Residue replacements in a nanobody against a Tsi6 family immunity protein

The target is a Tsi6 family immunity protein from Weeksellaceae, and the sequence shown may be one domain of it. Immunity proteins of this kind protect bacteria from toxins. The binder is a nanobody, a single antibody domain that reaches its target through three loops, CDR1, CDR2 and CDR3. Its residues are numbered sequentially along the chain shown.

Target sequence: MNYKEVTTQKEYKNLLNELSVESKNFADKYPQVSIYKSIYNQINDIKNAISNNIRLSENEIYERYSIGAIAIKNFDCDQEIFGRKLQDVFGGLFEYWDMPEK

Starting binder sequence: DVQLVESGGGLVQPGGSLRLSCAASGRYFSLQSIGWFRQAPGKAREFVVAITALGRTVDAVSLEGRFTISRDNAKNTVYLQINSLRPEDTAVYYCASARPGFLRRLYDAGAYDYWGQGTLVTVSS

Computed backbone of the complex, before any changes:
């Protein structure tokens, strides 16, 4: 299993695409578990912010997205790559505009 | 807007143990990473150990696993357990906090936005 931290904007966007697919699949399979749809919506909201060049402040990231807290509370991120990906998307957003594009 | 206060420093004998605390203020402590650094007299500040929001840890390899970090999010506190103390561990120990981010950056003091004022650990020779 070869999950690695993203280092570029391209890799970060690929991670968003992966999580969009994975979270939608979980939301469709477990519609009574509300966190999966919430994750899906937040991942897509991040994709839209990036594509529109919206550079959120640190406080705006903390207030707008709960996926970091969701990862901490709901997943064993040592055992569940989905949880690691969520944490990295949340944390990586603080650094996204400083990452190399390549 | 984050304040960090270290405590627990003091004079100890070689081979002893000491537990340092880092009390943090701020709404987002549970999402932030905390690192410990130390600075001996006349030396550069050096990385000791860090812990992420999820409890993943990294430490300086040269310290041979003698330094263990843990966090208690309910109390907004991080702990540093120092075992098998040696005279070369004498230093001022600082805790610092970093915004959410990647594990690889936690070795670098530049990743940390807020710093405590330090607590002195002296190991008798």
């Amino acid at each position: 299993m070869n999950y690695k931290e993203v280092t570029t904007q391209k890799e970060y966007k690929n991670l968003l695409n992966e999580l969009s697919v994975e979270s939608k699949n979980f939301a469709d399979k477990y519609p009574q578990v509300s966190i999966y749809k919430s994750i899906y919506n937040q991942i897509n909201d991040i994709k839209n912010a990036i594509s529109n060049n919206i550079r959120l402040s640190e406080n705006e990231i903390y207030e707008r997205y709960s996926i970091g807290a969701i990862a901490i509370k709901n997943f064993d991120c040592d055992q569940e790559i989905f949880g690691r990906k969520l944490q990295d998307v949340f944390g990586g957003l603080f650094e996204y505009w400083d990452m190399p594009e390549k | 807007d984050v304040q960090l206060v270290e405590s627990g420093g003091g004079l100890v004998q070689p081979g002893g143990s000491l537990r340092l605390s880092c009390a943090a203020s701020g709404r987002y402590f549970s999402l932030q990473s905390i690192g410990w650094f130390r600075q001996a007299p006349g030396k550069a500040r050096e990385f000791v150990v860090a812990i992420t929001a999820l409890g993943r840890t990294v430490d300086a390899v040269s310290l041979e696993g003698r330094f263990t970090i843990s966090r208690d999010n309910a109390k907004n506190t991080v702990y540093l357990q120092i075992n098998s103390l040696r005279p070369e561990d004498t230093a001022v120990y600082y805790c610092a906090s970093a915004r959410p981010g990647f594990l690889r950056r936690l070795y670098d003091a530049g990743a940390y936005d807020y710093w405590g004022q330090g607590t002195l650990v002296t190991v008798s020779s």

The site on the target is mostly helical. It mixes acidic residues (E5, E58, E63, D78, D88, E95) with greasy and aromatic ones (Y62, A69, I72, F90, F94). The starting binder answers both. From CDR1, its R27 pairs with target E63, while Y28 and L31 sit on target Y62. In CDR2, L54 rests on target I72, C77 and Q87. In CDR3, P100 lies against target Y62, F90 and F94, and R99, R104 and R105 form salt bridges with target E58, E5 and E95. The structures and the binding outcomes alike are computed, not measured, and could be wrong. Each trial is compared with the parent sequence, the best design so far, which at first is the starting binder.

Trial 1. The replacements are L31K in CDR1 and P100G in CDR3. For the L31K/P100G variant, predicted affinity falls far below that of the parent sequence, which stays in place. In the parent, binder L31 covers target Y62, G68, A69 and F90, and binder P100 touches Y62, F90 and F94. The variant has no reliable modelled pose, so its new contacts cannot be read. Probably a charged lysine and a glycine with no side chain suit this greasy patch poorly, but the two are not separated.

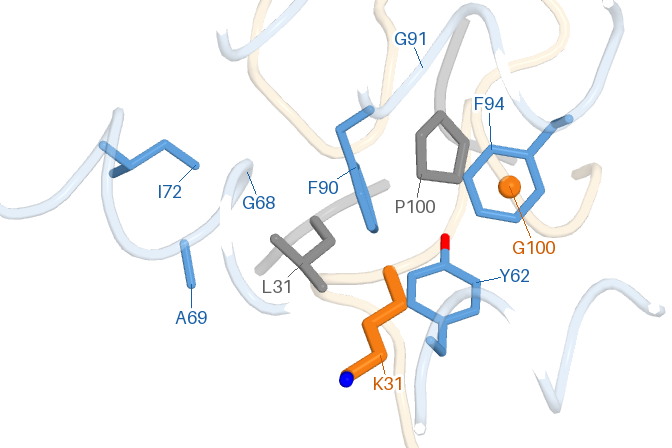
Close-up of L31K and P100G, with the old side chains gray, the new ones orange and target residues including Y62, A69, F90 and F94 blue. These views use one predicted model apiece and draw its polar contacts as dashes; the text follows the consensus of the predictions, so the two can differ.

Trial 2. The replacement is R104S in CDR3. The complex formed by the target and the binder bearing R104S is likely looser than with the parent sequence, which is kept. Binder R104 forms a salt bridge with target E5, hydrogen-bonds to the backbone of V6 and touches T7. The serine's contacts are not modelled with confidence. Being short and uncharged, it cannot replace the salt bridge, which may explain the loss.

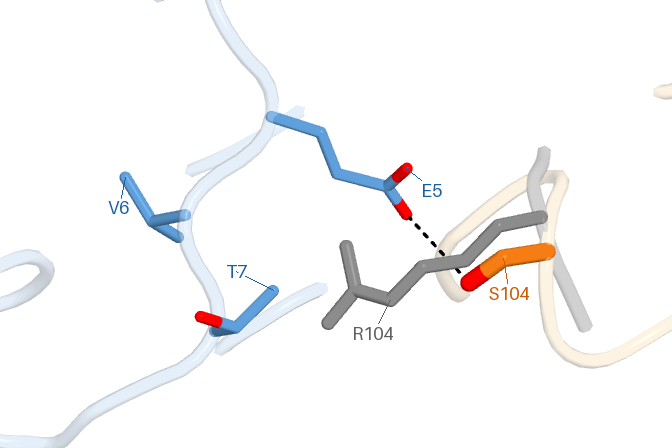
Close-up of R104S beside target E5, V6 and T7.

Trial 3. The replacements are Y28T in CDR1 and L103T in CDR3. The binder bearing Y28T/L103T is predicted to underperform the parent sequence by a wide margin, so the parent is unchanged. Binder Y28 lies on target Y62 and hydrogen-bonds to E63, while the backbone of L103 hydrogen-bonds to E5. No dependable pose shows what the threonines do. Threonine is smaller than either residue and not aromatic, so lost contact with Y62 is a plausible cause, though L103T may contribute.

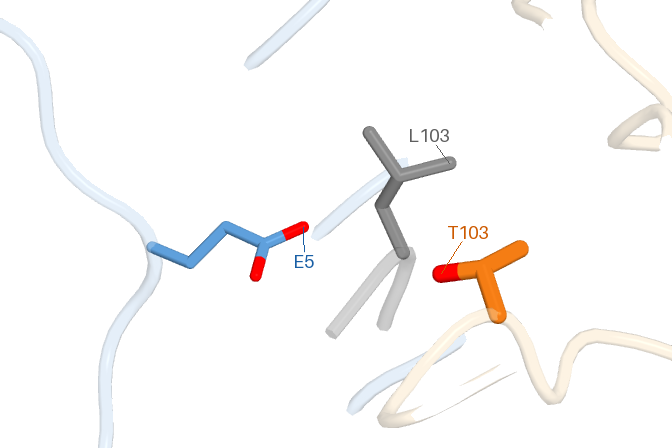
Close-up of L103T near target E5, with the variant laid onto the parent sequence's pose.

Trial 4. The replacements are Y28N and S30A in CDR1, and R99F and R105K in CDR3. Variant Y28N/S30A/R99F/R105K, scored against the target, shows a large predicted loss in affinity, and the parent sequence stands. Binder R99 pairs with target E58, hydrogen-bonds to the backbone of F94 and lies on its ring; R105 pairs with E95; Y28 contacts Y62 and E63; S30 makes only slight contact with I72. The variant's own contacts are uncertain. Removing the charge at 99 may hurt, but four replacements together cannot be ranked.

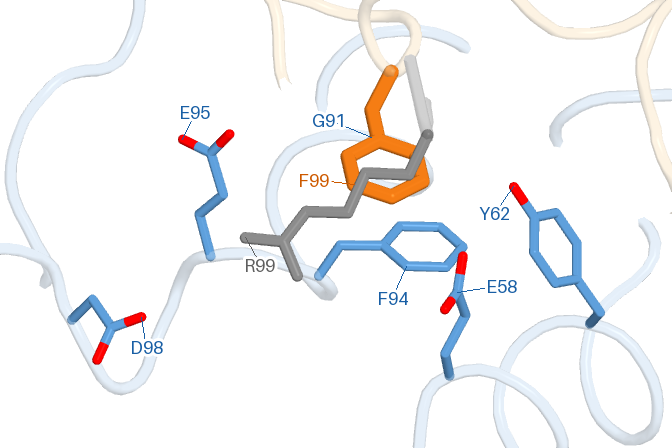
Close-up of R99F near target E58, Y62, F94 and E95.

Trial 5. The replacement is P100V in CDR3. With P100V, the association of the binder with the target seems, by prediction, to deteriorate badly, and the parent sequence is retained. Binder P100 sits among target Y62, F90 and F94, but the valine has no trustworthy modelled position there. Valine is greasy too, so lost greasiness is not the obvious reason, and the contacts do not explain the size of the drop.

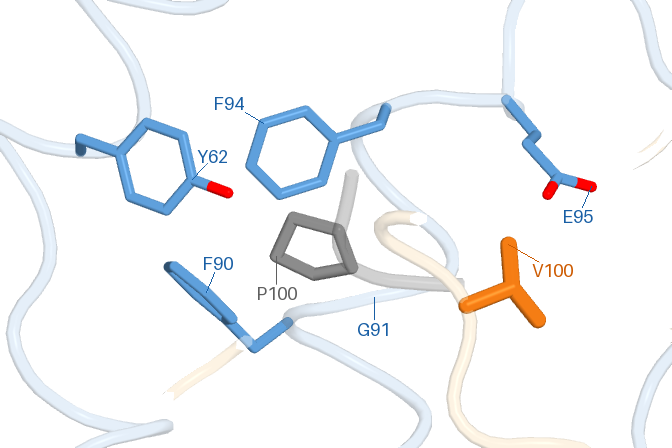
Close-up of P100V among target Y62, F90 and F94.

Trial 6. The replacement is R99F, now alone. Mutant R99F has target binding that is predicted to be greatly diminished, and the parent sequence remains. The arginine's salt bridge with target E58 and its hydrogen bond to the backbone of F94 are the contacts at stake; the phenylalanine's are not resolved. Phenylalanine could still meet the F94 ring but cannot pair with an acid, so the missing charge is the likely reason. This replacement is damaging by itself, which bears on trial 4.

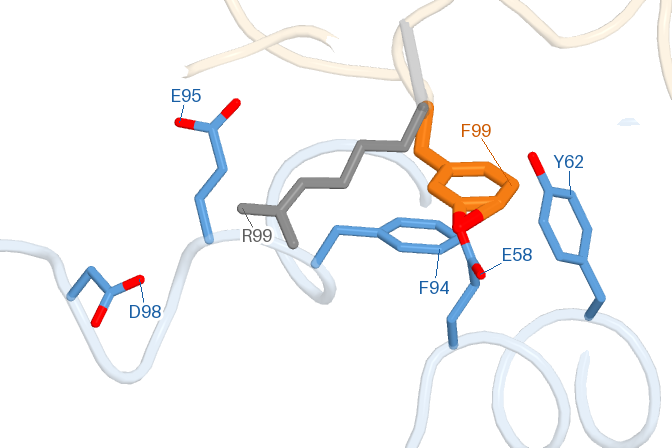
Close-up of R99F beside target E58, Y62, F94 and E95.

Trial 7. The replacements are Y28R in CDR1 and L54T in CDR2. For the Y28R/L54T variant, predicted affinity rises above that of the parent sequence, and it becomes the new parent. Binder R28 still lies on target Y62, and it now forms a salt bridge with E63 and a hydrogen bond to N59. Binder T54 keeps its contact with target C77 and Q87 but gives up I72. The positive charge facing E63 may help, though the two replacements are not told apart.

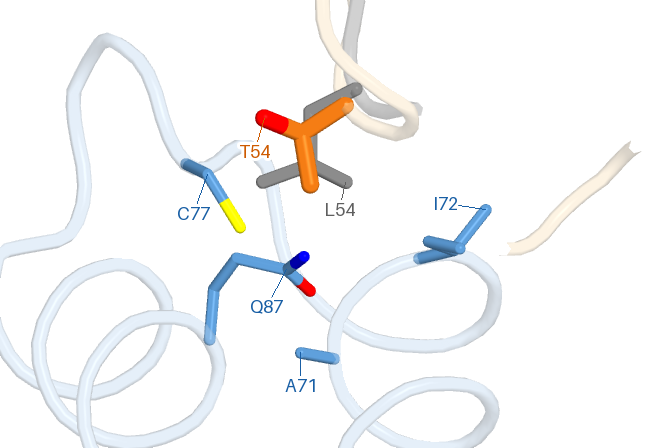
Close-up of L54T near target I72, C77 and Q87.

Trial 8. The replacements are R28Y, which restores the original tyrosine, and R104S. The complex formed by the target and the binder bearing R28Y/R104S is likely looser than with the parent sequence, which is kept. Binder Y28 touches only target Y62, without the arginine's links to N59 and E63. Binder S104 hydrogen-bonds to E5 but loses the salt bridge and the contacts with V6 and T7, and the backbone hydrogen bond from F102 to E95 disappears. Two lost positive charges near acids may account for the result, with the shares unknown.

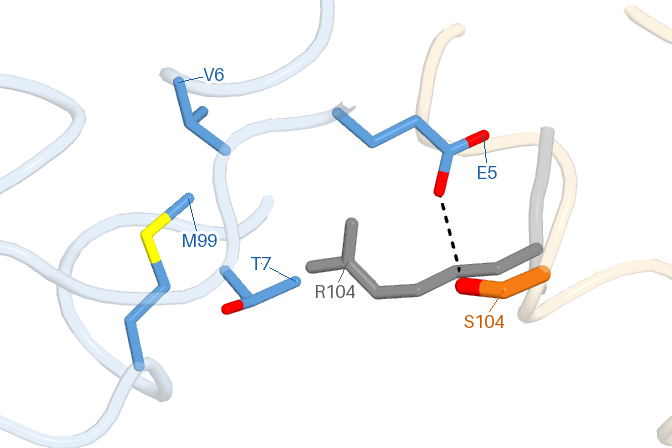
Close-up of R104S beside target E5, V6 and T7.

Trial 9. The replacements are R28Y, F102R, R104S and Y107R. The binder bearing R28Y/F102R/R104S/Y107R is predicted to outperform the parent sequence by a wide margin and becomes the new parent. Binder F102 had touched several target residues, including E5, V6 and M99; R102 instead concentrates on E95 through a salt bridge. Binder S104 hydrogen-bonds to E5 through both side chain and backbone, Y28 contacts Y62 and E63, and T54 gains a hydrogen bond to D78. Residue 107 has no steady target contact before or after. Trial 8 lacks only F102R and Y107R, so the new charge beside E95 is a likely contributor, but not a proven one.

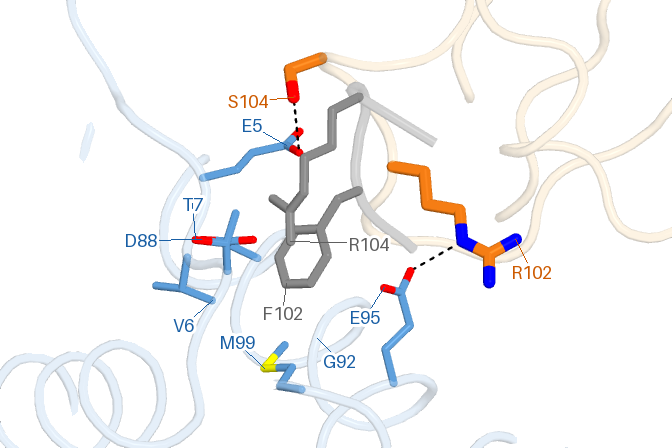
Close-up of F102R and R104S near target E5, V6, D88 and E95.

Trial 10. The replacement is S104H. Variant S104H, scored against the target, shows a large predicted loss in affinity, and the parent sequence stays. Binder H104 still touches target E5, but both of the serine's hydrogen bonds to it are gone, as are the backbone bond from L103 to E5 and the bond from T54 to D78. R99 gains a salt bridge with E95, which does not compensate. Histidine is bulkier than serine and may disturb this close fit.

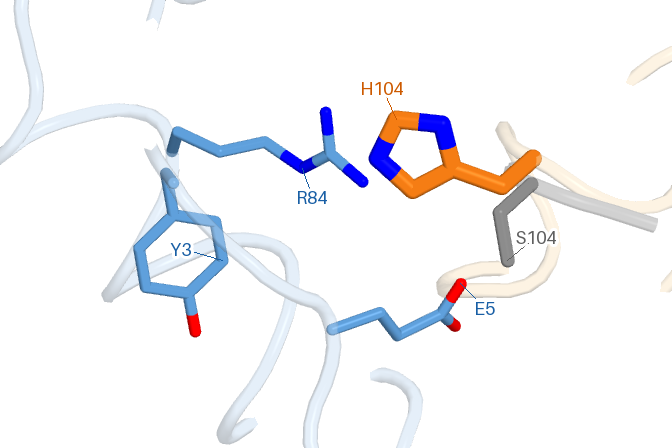
Close-up of S104H near target Y3, E5 and R84.

Trial 11. The replacements are Y28L and L31M, both in CDR1. Mutant Y28L/L31M has target binding that is predicted to be greatly diminished, so the parent sequence carries on. Binder Y28 lies on target Y62 and hydrogen-bonds to E63, and L31 covers Y62, A69 and F90. The variant's pose is too uncertain to compare. Leucine has neither an aromatic ring nor a hydroxyl, which may matter at 28, but the share of L31M is unknown.

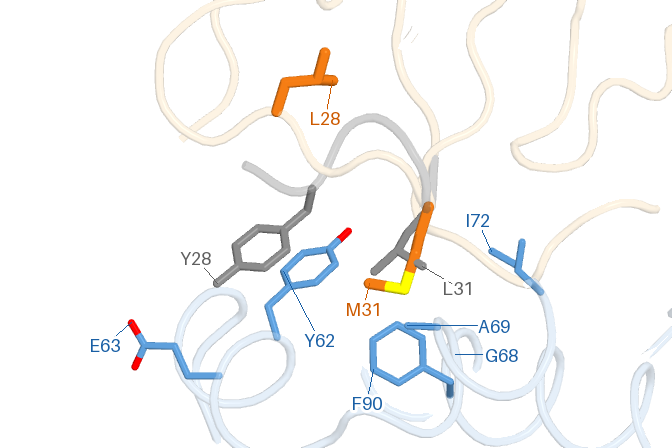
Close-up of Y28L and L31M near target Y62, E63, A69 and F90.

Trial 12. The replacements are Q32H in CDR1 and P100A in CDR3. With Q32H/P100A, the association of the binder with the target seems, by prediction, to deteriorate badly, and the parent sequence is retained. Binder H32 keeps the hydrogen bond to target Y62 that Q32 makes. Binder A100 keeps F90 but loses Y62 and F94. Alanine's smaller side chain probably leaves part of the greasy patch uncovered, although Q32H is not cleared of blame.

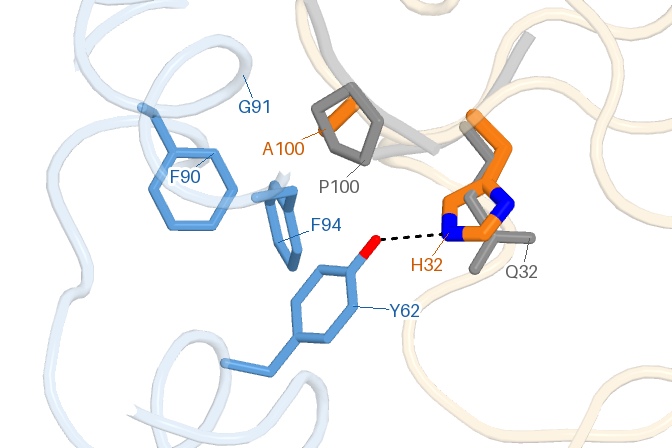
Close-up of Q32H and P100A near target Y62, F90 and F94.

Trial 13. The replacement is T54Q in CDR2. For the T54Q variant, predicted affinity rises above that of the parent sequence, and it becomes the new parent. Binder T54 makes one hydrogen bond, to target D78. Q54 gives that up, but its side chain hydrogen-bonds to the backbone of I72, F75 and C77 and rests on I72 and C77, while neighboring A53 also meets I72. Glutamine is longer than threonine and still polar, which probably lets it reach more of this loop.

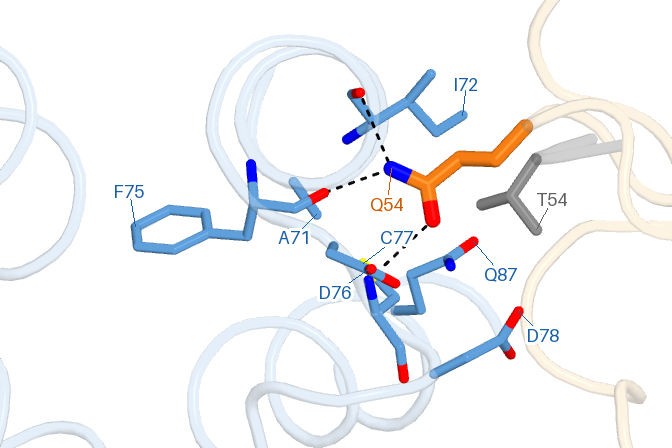
Close-up of T54Q near target I72, F75, C77 and D78.

Trial 14. The replacement is L103D in CDR3. The complex formed by the target and the binder bearing L103D is likely looser than with the parent sequence, which is kept. Binder L103 lies against target R84, and its backbone hydrogen-bonds to E5. D103 loses both and only grazes Q87, and the backbone bond from S104 to E5 goes too. Swapping a greasy side chain for a polar one probably costs the contact with R84.

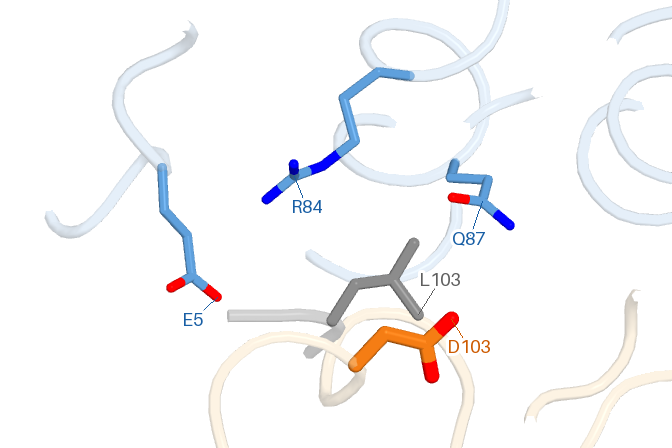
Close-up of L103D near target E5, R84 and Q87.

Trial 15. The replacements are Y28L, A53D, P100G and R105L. The binder bearing Y28L/A53D/P100G/R105L is predicted to underperform the parent sequence by a wide margin, and the parent is unchanged. At stake are the contacts of binder Y28 with target Y62, of A53 with I72, and of P100 with Y62, F90 and F94, plus the salt bridge from R105 to E95. What replaces them cannot be modelled reliably. Leucine cannot pair with E95, which may be part of the cause, but the four are not separable.

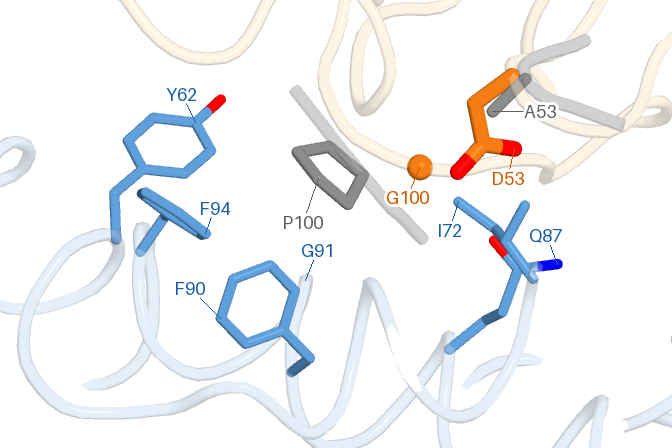
Close-up of A53D and P100G near target Y62, I72, F90 and F94, with the variant laid onto the parent sequence's pose.

Trial 16. The replacements are R56N in CDR2, and R99Y, G101S and Y114Q in CDR3. Variant R56N/R99Y/G101S/Y114Q, scored against the target, shows a large predicted loss in affinity, and the parent sequence stays. Binder N56 hardly meets target D78, where R56 forms a salt bridge. Y99 hydrogen-bonds to E58 and touches F94 and E95, but the salt bridge to E58 is gone. S101 gains contacts with R84 and Q87, Q114 loses the hydrogen bond to E58, and Q54 loses all three of its bonds to the target backbone. Two missing positive charges opposite acids are a likely cause, though not an isolated one.

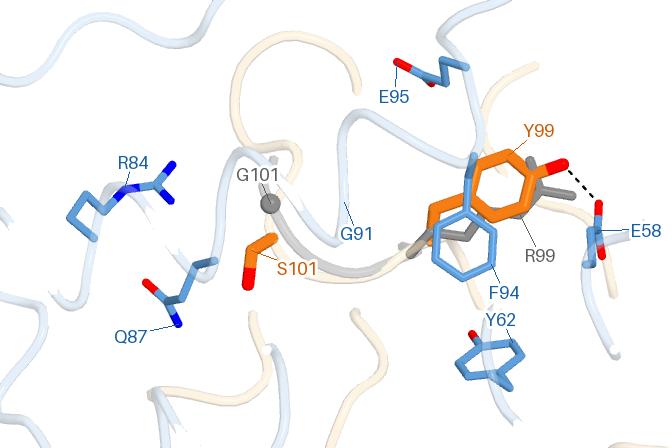
Close-up of R99Y and G101S near target E58, R84, Q87 and F94.

Trial 17. The replacements are S30N in CDR1 and S104G in CDR3. Mutant S30N/S104G has target binding that is predicted to be preserved, at about the level of the parent sequence, which is not replaced. Binder N30 makes the same slight contact with target I72 as S30 does. G104 loses the side-chain hydrogen bond to E5 but keeps the backbone one. Glycine has no side chain, so the backbone bond may be the more important of the two here.

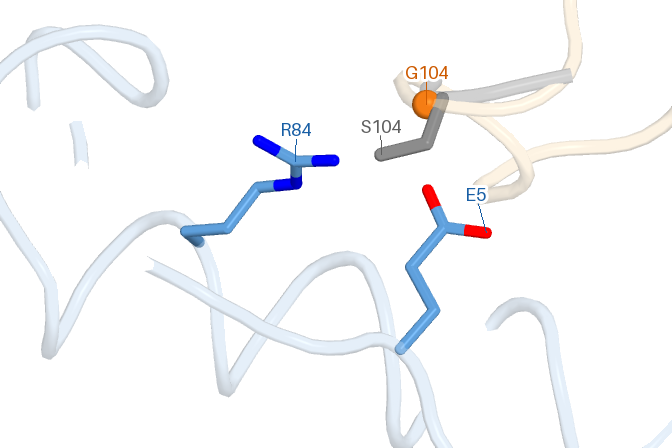
Close-up of S104G near target E5 and R84.

Trial 18. The replacement is L103N. With L103N, the association of the binder with the target seems, by prediction, to deteriorate, and the parent sequence is retained. Binder N103 loses the backbone hydrogen bond to target E5 and the contact with R84, keeping only a faint touch on Q87. Nearby, P100 loses F94, S104 loses its backbone bond to E5, and R105 loses its salt bridge with E95. As asparagine is uncharged, the shared fault with L103D is probably the missing greasy side chain, not the acid's charge.

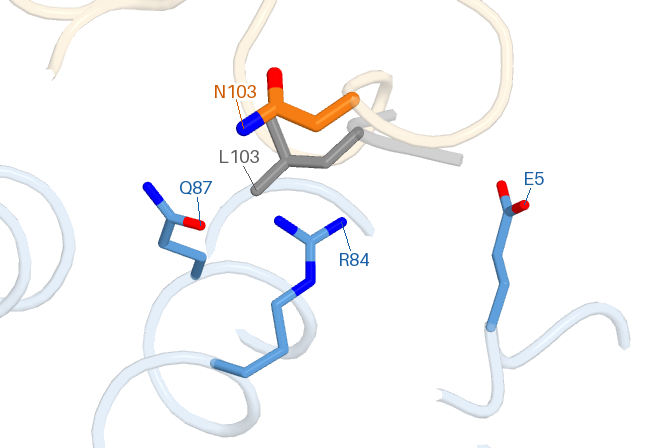
Close-up of L103N near target E5, R84 and Q87.

The best design overall is the one from trial 13. It differs from the starting binder by L54Q, F102R, R104S and Y107R, and its predicted affinity is far higher.

Final binder sequence: DVQLVESGGGLVQPGGSLRLSCAASGRYFSLQSIGWFRQAPGKAREFVVAITAQGRTVDAVSLEGRFTISRDNAKNTVYLQINSLRPEDTAVYYCASARPGRLSRLRDAGAYDYWGQGTLVTVSS

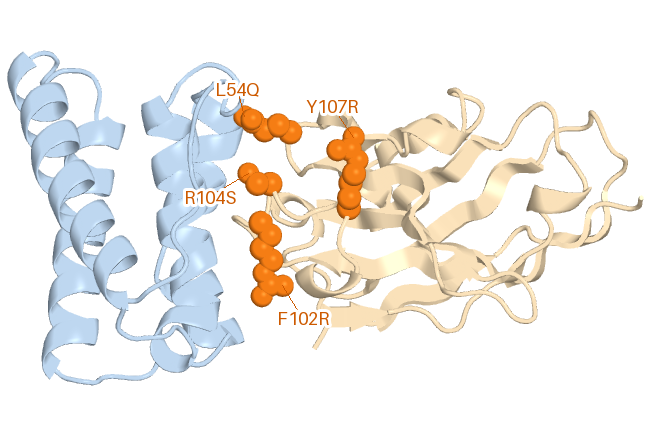
The whole final complex, with the target pale blue, the binder pale orange and the side chains that differ from the start shown as orange spheres.

What this target wants from a binder, as far as the predictions go, is positive charge around a greasy center. They favor arginine at 99, facing target E58, where phenylalanine alone does large damage and tyrosine fails in company. They also favor arginine at 102 and 105 facing E95, and at 56 facing D78, though these were only changed alongside other residues. At the center, proline at 100 suits the patch of Y62, F90 and F94: valine alone is much worse, and glycine and alanine fail in combinations. Leucine at 31 and tyrosine at 28 appear to suit Y62, with less certainty, since arginine at 28 also appears in an improved design. At 54, a long polar glutamine that reaches the target's backbone is favored over threonine. At 103, a greasy leucine is favored over polar side chains. Position 104 depends on its surroundings: arginine beats serine in the starting binder, serine works beside R102, glycine seems tolerable there, and histidine does not. The things to avoid are uncharged residues opposite the acids, polar ones at 103, and any substitute yet tried for the proline at 100.